# Shaping a nanobody against a bacterial methyltransferase

Target, a bacterial class I SAM-dependent methyltransferase: MQEVIVDLERAKFFDELSGRWDNNGPSPEADVVLTFLRKLNIDSNKNVLDVGTGTGMLVPHIFSFHPARLIAMDLSACMLGKFREKHSSRFSAKLEILQGDVHSLNLPDATVDIAICNGVYPHFYDKLLALSQLRRVLKKGGILAVNHFAGREFVNSIHGSSSHDLIRRDLLDPAMMVSETIAGCGFHVQEWRDDATEYYLIAEKI

Starting nanobody: EVQLVESGGGLVQAGGSLRLSCVASGIDFNLLVAAWYRQPPGNERDWVATIALDGPNPADSVKGRFTVSRDNAKNTLYLQMNSLEPEDTATYYCWDYFRRIWGQGTLVTVSS

Predicted structure:
Amino acid sequence: MQEVIVDLERAKFFDELSGRWDNNGPSPEADVVLTFLRKLNIDSNKNVLDVGTGTGMLVPHIFSFHPARLIAMDLSACMLGKFREKHSSRFSAKLEILQGDVHSLNLPDATVDIAICNGVYPHFYDKLLALSQLRRVLKKGGILAVNHFAGREFVNSIHGSSSHDLIRRDLLDPAMMVSETIAGCGFHVQEWRDDATEYYLIAEKI
Amino acid sequence: EVQLVESGGGLVQAGGSLRLSCVASGIDFNLLVAAWYRQPPGNERDWVATIALDGPNPADSVKGRFTVSRDNAKNTLYLQMNSLEPEDTATYYCWDYFRRIWGQGTLVTVSS
């Protein structure tokens, strides 16, 4: 392993899960994904970081906005193996794949315009450290997005029913509380939603 | 193609019971992750219960009264609703997590 992986237990869990990840069905309907991504103002001047990319569910949708660059990052080497099988040949010119841990990002300061944490935020074992790393790599005025394409209670019911102790404790807090945490880390929270079927926050680095 | 079809709704008196069904097709049923939601008249949808690979998880508001189960031979998920109260009146929906697909819903009306 060439990069520092701080959260080895979750890395092992997601390595084991990768064999079943796509077998439970494809990503959400395209219009659901695109409606969320439109909020982020992705365009040809933007470098995008996809944190916790998994097998790359967002990747073709992000590229439909023609970003300058997409960095797809995941903790799990096995997830990224399946990611490469699905996407590398189609998007290789502007796509960079990074195995890494959000708690210790191997990316230079102020290199990304938009960081997307889709389906990953509750798995950050140290949210303040993860947010400080995300703030570091974001440019001033850059956008941090946290999203799940599902309601908080549903997400928590899935994690709470896991056979793995660490995943059982990976619960989403109410978005209002998460917005306060994000704001305390040097962001201005522009919008959040926490209802039965949607959970997201969009914030700008100050 | 994935389809979810709910049935079993109807009119019931307070204190009564109903069993709702959600027939799932187009997926490996043993790997299904799904939830029951409900939408009371004039209100937003509320999460009711989830069934996942590790079993069911009902919301606190219905715990002890509602039970989620599955019948793999019939590709069907069930919501057994006991001790129904007028505030349980809603359209009940089955929802597939991985595809974010809803069924059409089945109306439950609980009269006082």

Numbering runs sequentially along each chain, without an antibody scheme. All structures and mutational effects here come from computation, and none was measured.

The site has two sides. On one, a target helix carrying Arg20, Asn23 and Asn24 runs into the Gly25–Glu29 loop. On the other, target Phe149 and Ala150 lead into a helix bearing Phe154, Ser157 and Ile158, with Ala196 and Thr197 nearby. The starting nanobody surrounds target Phe154 with Val33, Ala35, Thr50, Trp95 and Tyr97, while its CDR3 also reaches the Gly25–Glu29 loop.

## CDR2 and position 99 of CDR3

Q: What does the binder mutation N57R, in CDR2, do?

A: Predicted binding is about the same, so Asn57 stays. Asparagine rests against target Ser157. Arginine keeps that contact, reaches target Ser161 and hydrogen-bonds to the Gly160 backbone. However, binder Thr50 stops packing against target Ser157, so gains and losses may cancel.

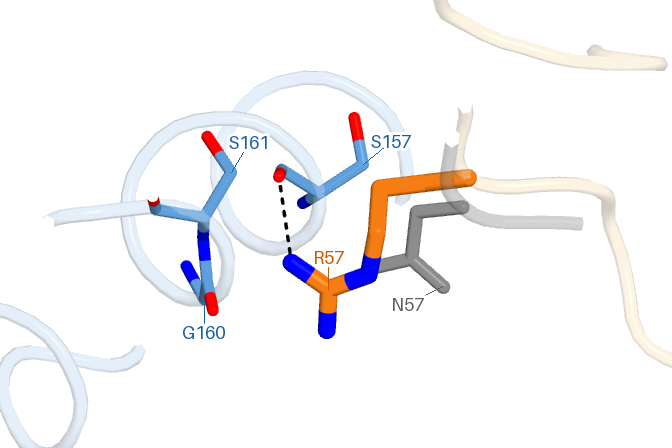
N57R near target Ser157, Gly160 and Ser161, with the old side chain gray, the new one orange and target residues blue. Only one of the repeated predictions is pictured each time, with dashes for its possible hydrogen bonds; the text follows the consensus of the predictions, so the two can differ.

Q: How does R99V, in CDR3, fare?

A: The mutant is a poorer predicted binder and is dropped. Binder Arg99 lies against target Pro26, whereas with valine the complex cannot be modelled reliably. A short, branched side chain may be unable to replace arginine's long arm, though that is uncertain without a dependable structure.

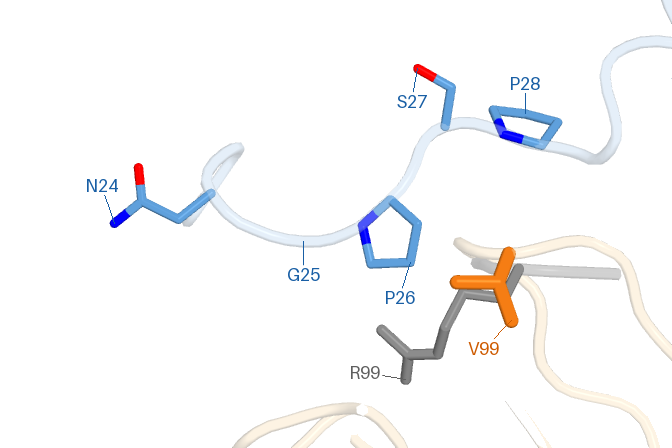
R99V beside the target stretch from Asn24 to Pro28.

Q: What follows from P56T, in CDR2?

A: The modelled interaction gets much stronger, making this the best design so far. Neither proline nor threonine makes a lasting contact with the target, so the effect appears indirect. Binder Asp54 trades its packing on target Ser161 and Ser162 for a salt bridge with Arg20. Binder Phe98 reaches target Trp21, and binder Arg99 forms a backbone-to-backbone hydrogen bond with target Glu29. Removing proline's ring may let CDR2 relax and the nanobody settle differently.

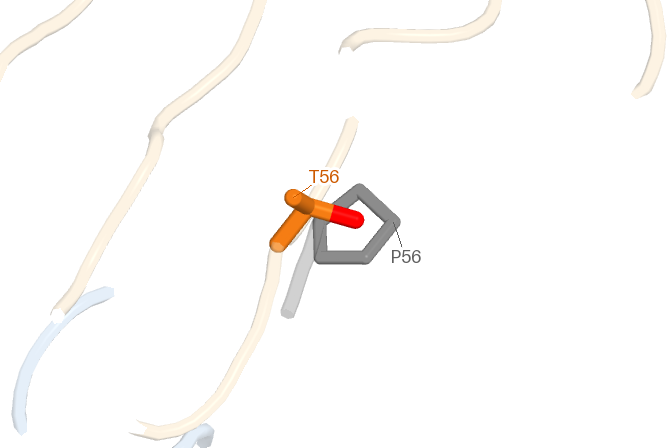
P56T, with no target residue near enough to be drawn.

Q: With Thr56 in place, what does R99N do in CDR3?

A: It is predicted to impair binding severely, and Arg99 is kept. Arginine's contact with target Pro26 and its backbone bond to Glu29 both disappear, while asparagine only grazes target Ser27 and Glu29. Like valine, it is short and uncharged, which suggests that length or positive charge helps here.

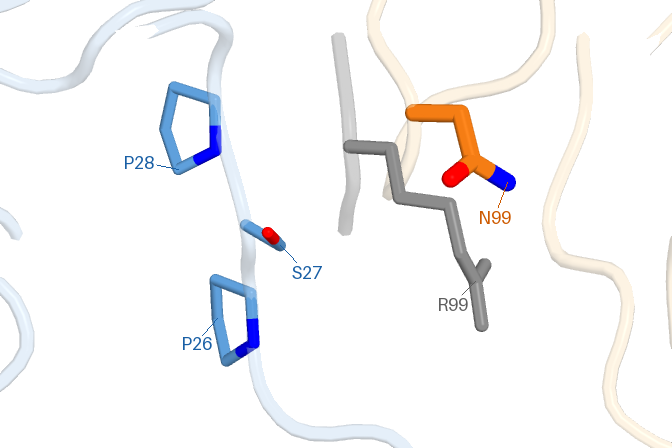
R99N next to target Pro26, Ser27 and Pro28.

## The three CDRs around the site

Q: What is the effect of R100H, in CDR3?

A: The mutant is predicted to bind better and becomes the best design so far. Histidine preserves arginine's packing on target Pro28 and Phe149 and its hydrogen bond to the Phe149 backbone, giving up the one to His148. Binder Phe98 gains a backbone bond with target Ser27, while binder Arg99 loses its hold on target Pro26 and Glu29. A compact polar ring may fit this spot better than a long, flexible chain.

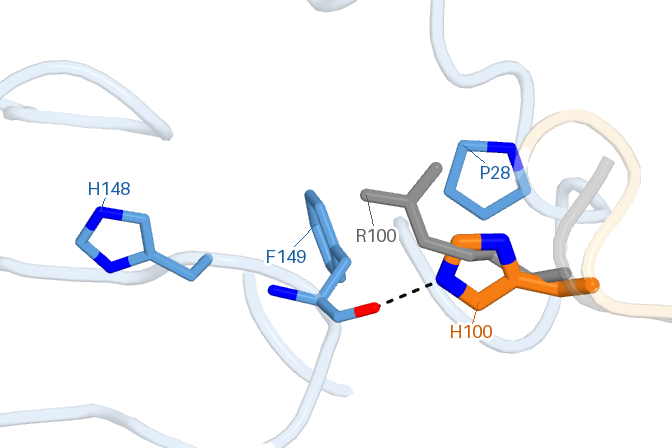
R100H with target Pro28, His148 and Phe149.

Q: How does L53N, in CDR2, compare?

A: By the model, it is less likely to bind, so Leu53 remains. Leucine only brushes target Arg20, and asparagine finds no stable partner. Binder Phe98 also loses contact with target Gly25 and Pro26. The direct change explains little, but leucine's nonpolar bulk may help position the loops.

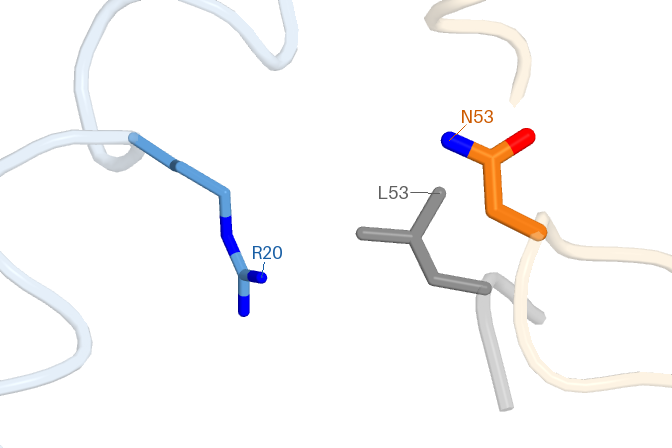
L53N near target Arg20.

Q: What happens when V33P in CDR1 is combined with Y97Q in CDR3?

A: Predicted binding is far worse, and neither mutation is kept. Binder Pro33 sits more closely against target Phe154 and Ile158 than valine does in the best design so far. Binder Gln97 keeps tyrosine's contact with target Phe154 but loses Pro26. Either the missing aromatic ring or a proline-strained CDR1 could be responsible.

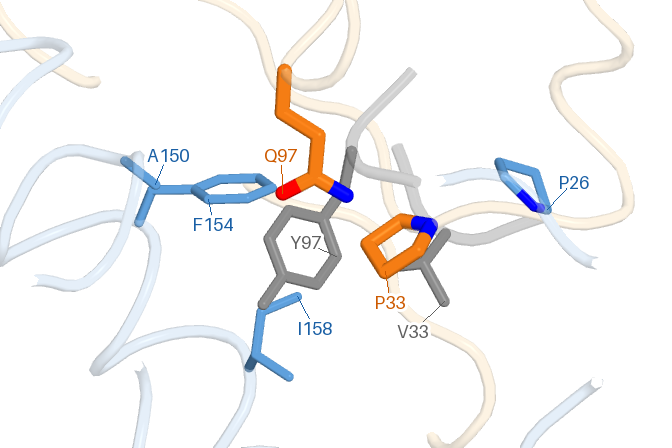
V33P and Y97Q among target Pro26, Ala150, Phe154 and Ile158.

Q: What about L32D in CDR1 together with F98P in CDR3?

A: The pair is predicted to improve binding, and both mutations join the best design so far. Binder Leu32 has no consistent target contact, whereas aspartate lightly touches target Arg20 and Asn24. Binder Pro98 packs against target Asn23 and Asn24, where phenylalanine covers Asn24 through Pro26, and the backbone bond to Ser27 survives. Binder Leu53 also reaches target Asn24. Proline may stiffen CDR3 and aspartate may complement the positive Arg20, but their contributions cannot be separated.

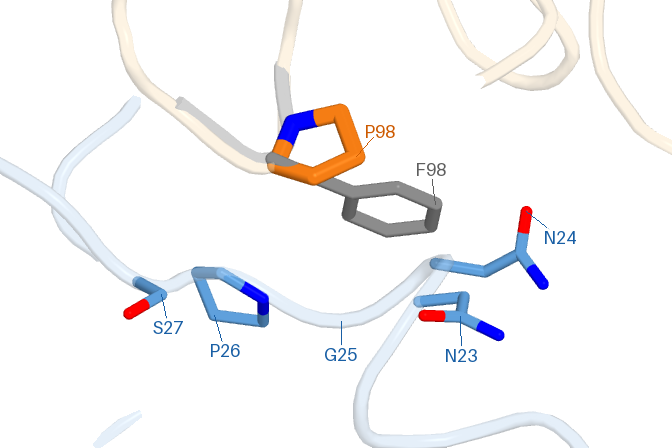
F98P along the target stretch from Asn23 to Ser27.

Q: What does H100W do in CDR3?

A: The modelled interaction weakens, so His100 stays. Tryptophan still rests on target Pro28 and Phe149 but lacks the hydrogen bond to the Phe149 backbone that both histidine and arginine make. This position seems to favor a modest ring with a well-placed donor over more aromatic surface.

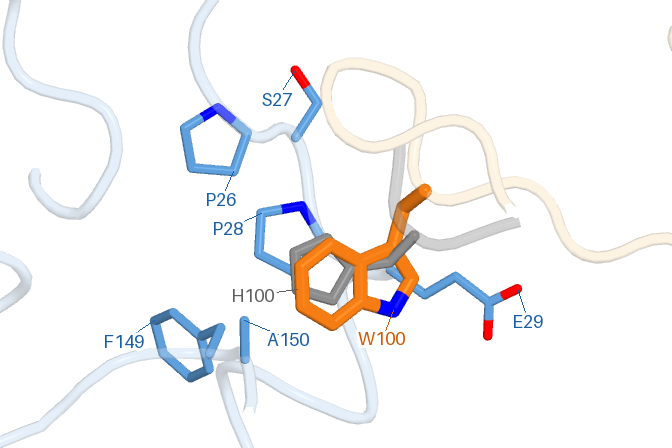
H100W beside target Pro28, Glu29, Phe149 and Ala150.

Q: How do D54L in CDR2 and P98S in CDR3 fare together?

A: The mutant is a much poorer predicted binder and is set aside. Binder Asp54 contacts target Ser162 and hydrogen-bonds to the Ser163 backbone. Leucine's side chain cannot form such a bond and merely skims target Ser161. Binder Ser98 bonds to the backbone of target Ser27 and Glu29 but gives up proline's packing on Asn23 and Asn24. Either loss could matter.

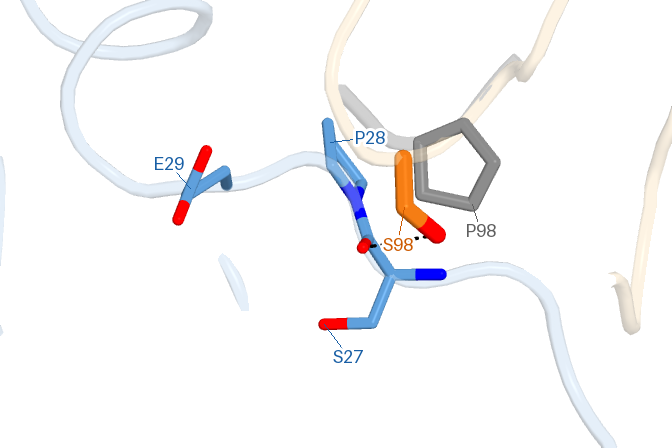
P98S near target Ser27, Pro28 and Glu29, with the old binder laid onto the new pose.

## CDR3 position 97 and the flanking loops

Q: What comes of pairing Y97I with P98D, both in CDR3?

A: It is predicted to bind far worse, and both mutations are discarded. The nanobody adopts a different pose. Binder Ile97 meets target Ser132 and Cys185, and binder Asp98 forms a salt bridge with target Arg135. These contacts evidently do not make up for those of the old tyrosine and proline with target Asn23, Asn24, Pro26 and Phe154.

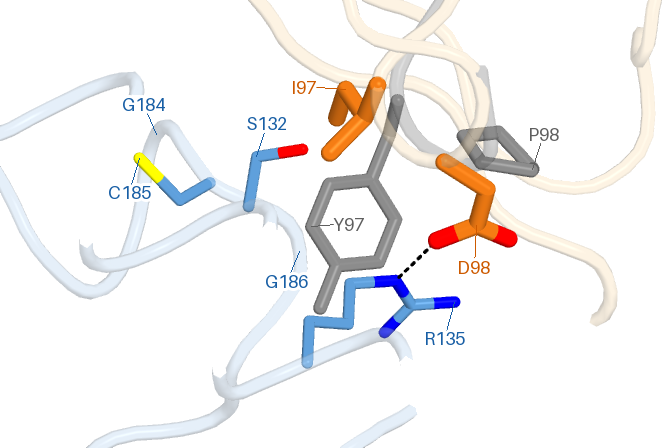
Y97I and P98D near target Ser132, Arg135 and Cys185, with the old binder laid onto the new pose.

Q: And Y97I with R99Q, also in CDR3?

A: This mutant is much less likely to bind, by the model, and is not kept. No trustworthy pose emerges. Binder Tyr97 spans target Pro26 and Phe154, while binder Arg99 by now only skirts the target. Losing the ring is a plausible cause, but the earlier mutants at position 99 leave glutamine under suspicion too.

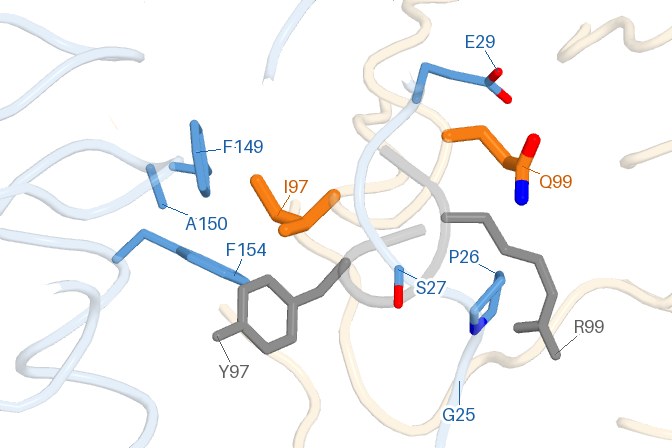
Y97I and R99Q with target Pro26, Ser27, Glu29 and Phe154.

Q: What is the result of D54R in CDR2 with Y97F in CDR3?

A: Predicted binding gets worse, so Asp54 and Tyr97 remain. Binder Arg54 loses aspartate's contacts with target Ser162 and Ser163 and finds no steady replacement. Binder Phe97 keeps target Phe154 and adds Pro28, Phe149 and Ala150, but leaves Pro26. Because the charge reversal comes with it, the value of tyrosine's hydroxyl remains open.

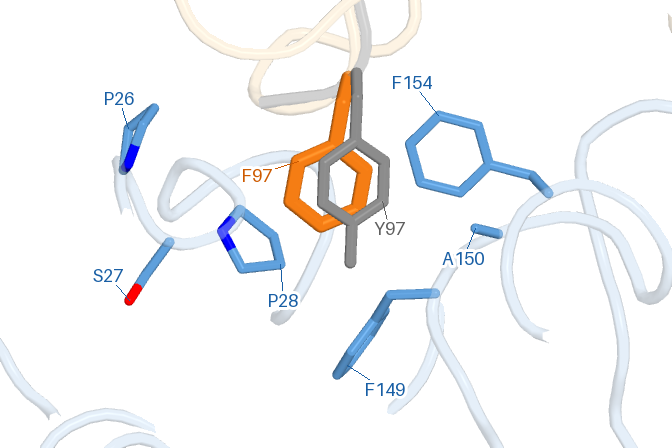
Y97F among target Pro26, Pro28, Phe149, Ala150 and Phe154, with the old binder laid onto the new pose.

Q: What does Y97M alone do in CDR3?

A: It is predicted to impair binding and is dropped. Methionine contacts target Phe154 but, unlike tyrosine, not Pro26. Binder Thr50 also stops packing against target Ser157 and Ile158. Hydrophobicity alone seems insufficient, perhaps because a flat, rigid ring bridges the two sides of the site better.

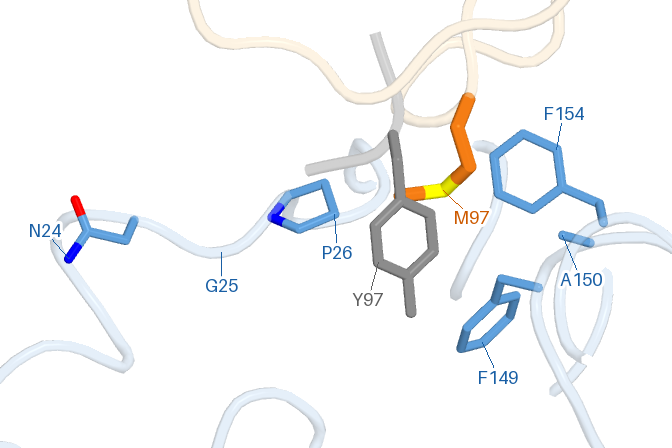
Y97M with target Pro26, Phe149, Ala150 and Phe154.

Q: How does D32F, in CDR1, turn out?

A: The modelled interaction gets weaker, and Asp32 is retained. Aspartate sits at the fringe of target Arg20 and Asn24, while phenylalanine only grazes Asn24. These slight contacts explain little, though a small acid plausibly suits this polar edge better than a bulky hydrophobe.

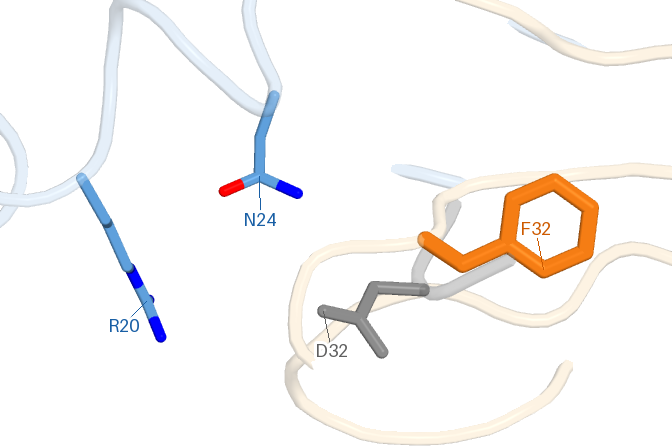
D32F near target Arg20 and Asn24.

Q: What is the effect of Y97R, in CDR3?

A: The mutant is predicted to bind much worse, so Tyr97 stays. Arginine touches target Phe154 and hydrogen-bonds to the backbone of His148 and Phe149, but loses tyrosine's contact with Pro26. Binder Trp47 also comes away from target Phe154. The new bonds probably cannot repay the cost of placing a charge among nonpolar side chains.

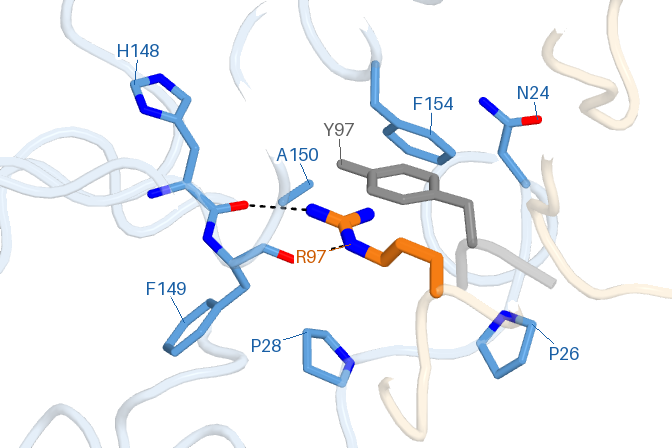
Y97R with target Pro26, His148, Phe149 and Phe154.

## The whole interface

The best design overall carries L32D, P56T, F98P and R100H. It is predicted to bind far better than the starting nanobody, and its interface is modelled with confidence.

Final nanobody: EVQLVESGGGLVQAGGSLRLSCVASGIDFNLDVAAWYRQPPGNERDWVATIALDGTNPADSVKGRFTVSRDNAKNTLYLQMNSLEPEDTATYYCWDYPRHIWGQGTLVTVSS

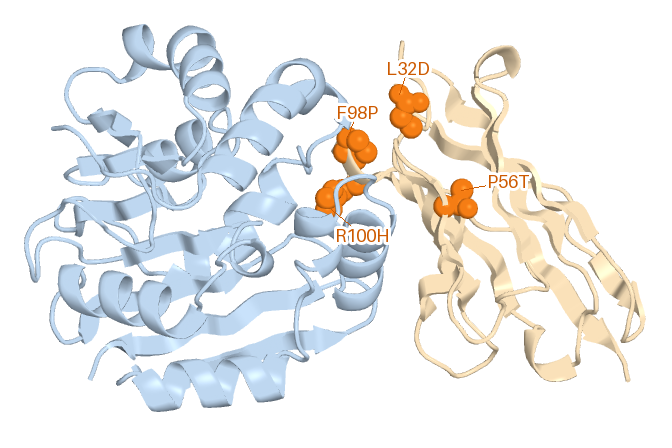
The final complex, with the target pale blue, the binder pale orange and the side chains that differ from the start as orange spheres.

The predictions favor a largely nonpolar core around target Phe154, supplied by binder Ala35, Trp47, Thr50, Trp95 and Tyr97. Framework Tyr37 and Trp102 extend the interface to target Ala196 and Thr197, although of all these positions only 97 is varied. There, tyrosine links target Phe154 to Pro26, and every mutant replacing it loses that link and fares worse in the model.

Elsewhere in CDR3, the model prefers histidine at 100, packing on target Pro28 and Phe149 while bonding to the Phe149 backbone, and arginine at 99. Proline at 98, against target Asn23 and Asn24, is favored in combination with aspartate at 32. In CDR2, the predictions support leucine at 53, threonine over proline at 56 and, on the evidence of double mutants only, aspartate at 54 beside target Ser162 and Ser163. Position 57 accepts asparagine or arginine.

They argue against short, neutral side chains at 99, bulky aromatics at 32 and 100, and giving up the ring at 97, even in exchange for new hydrogen bonds.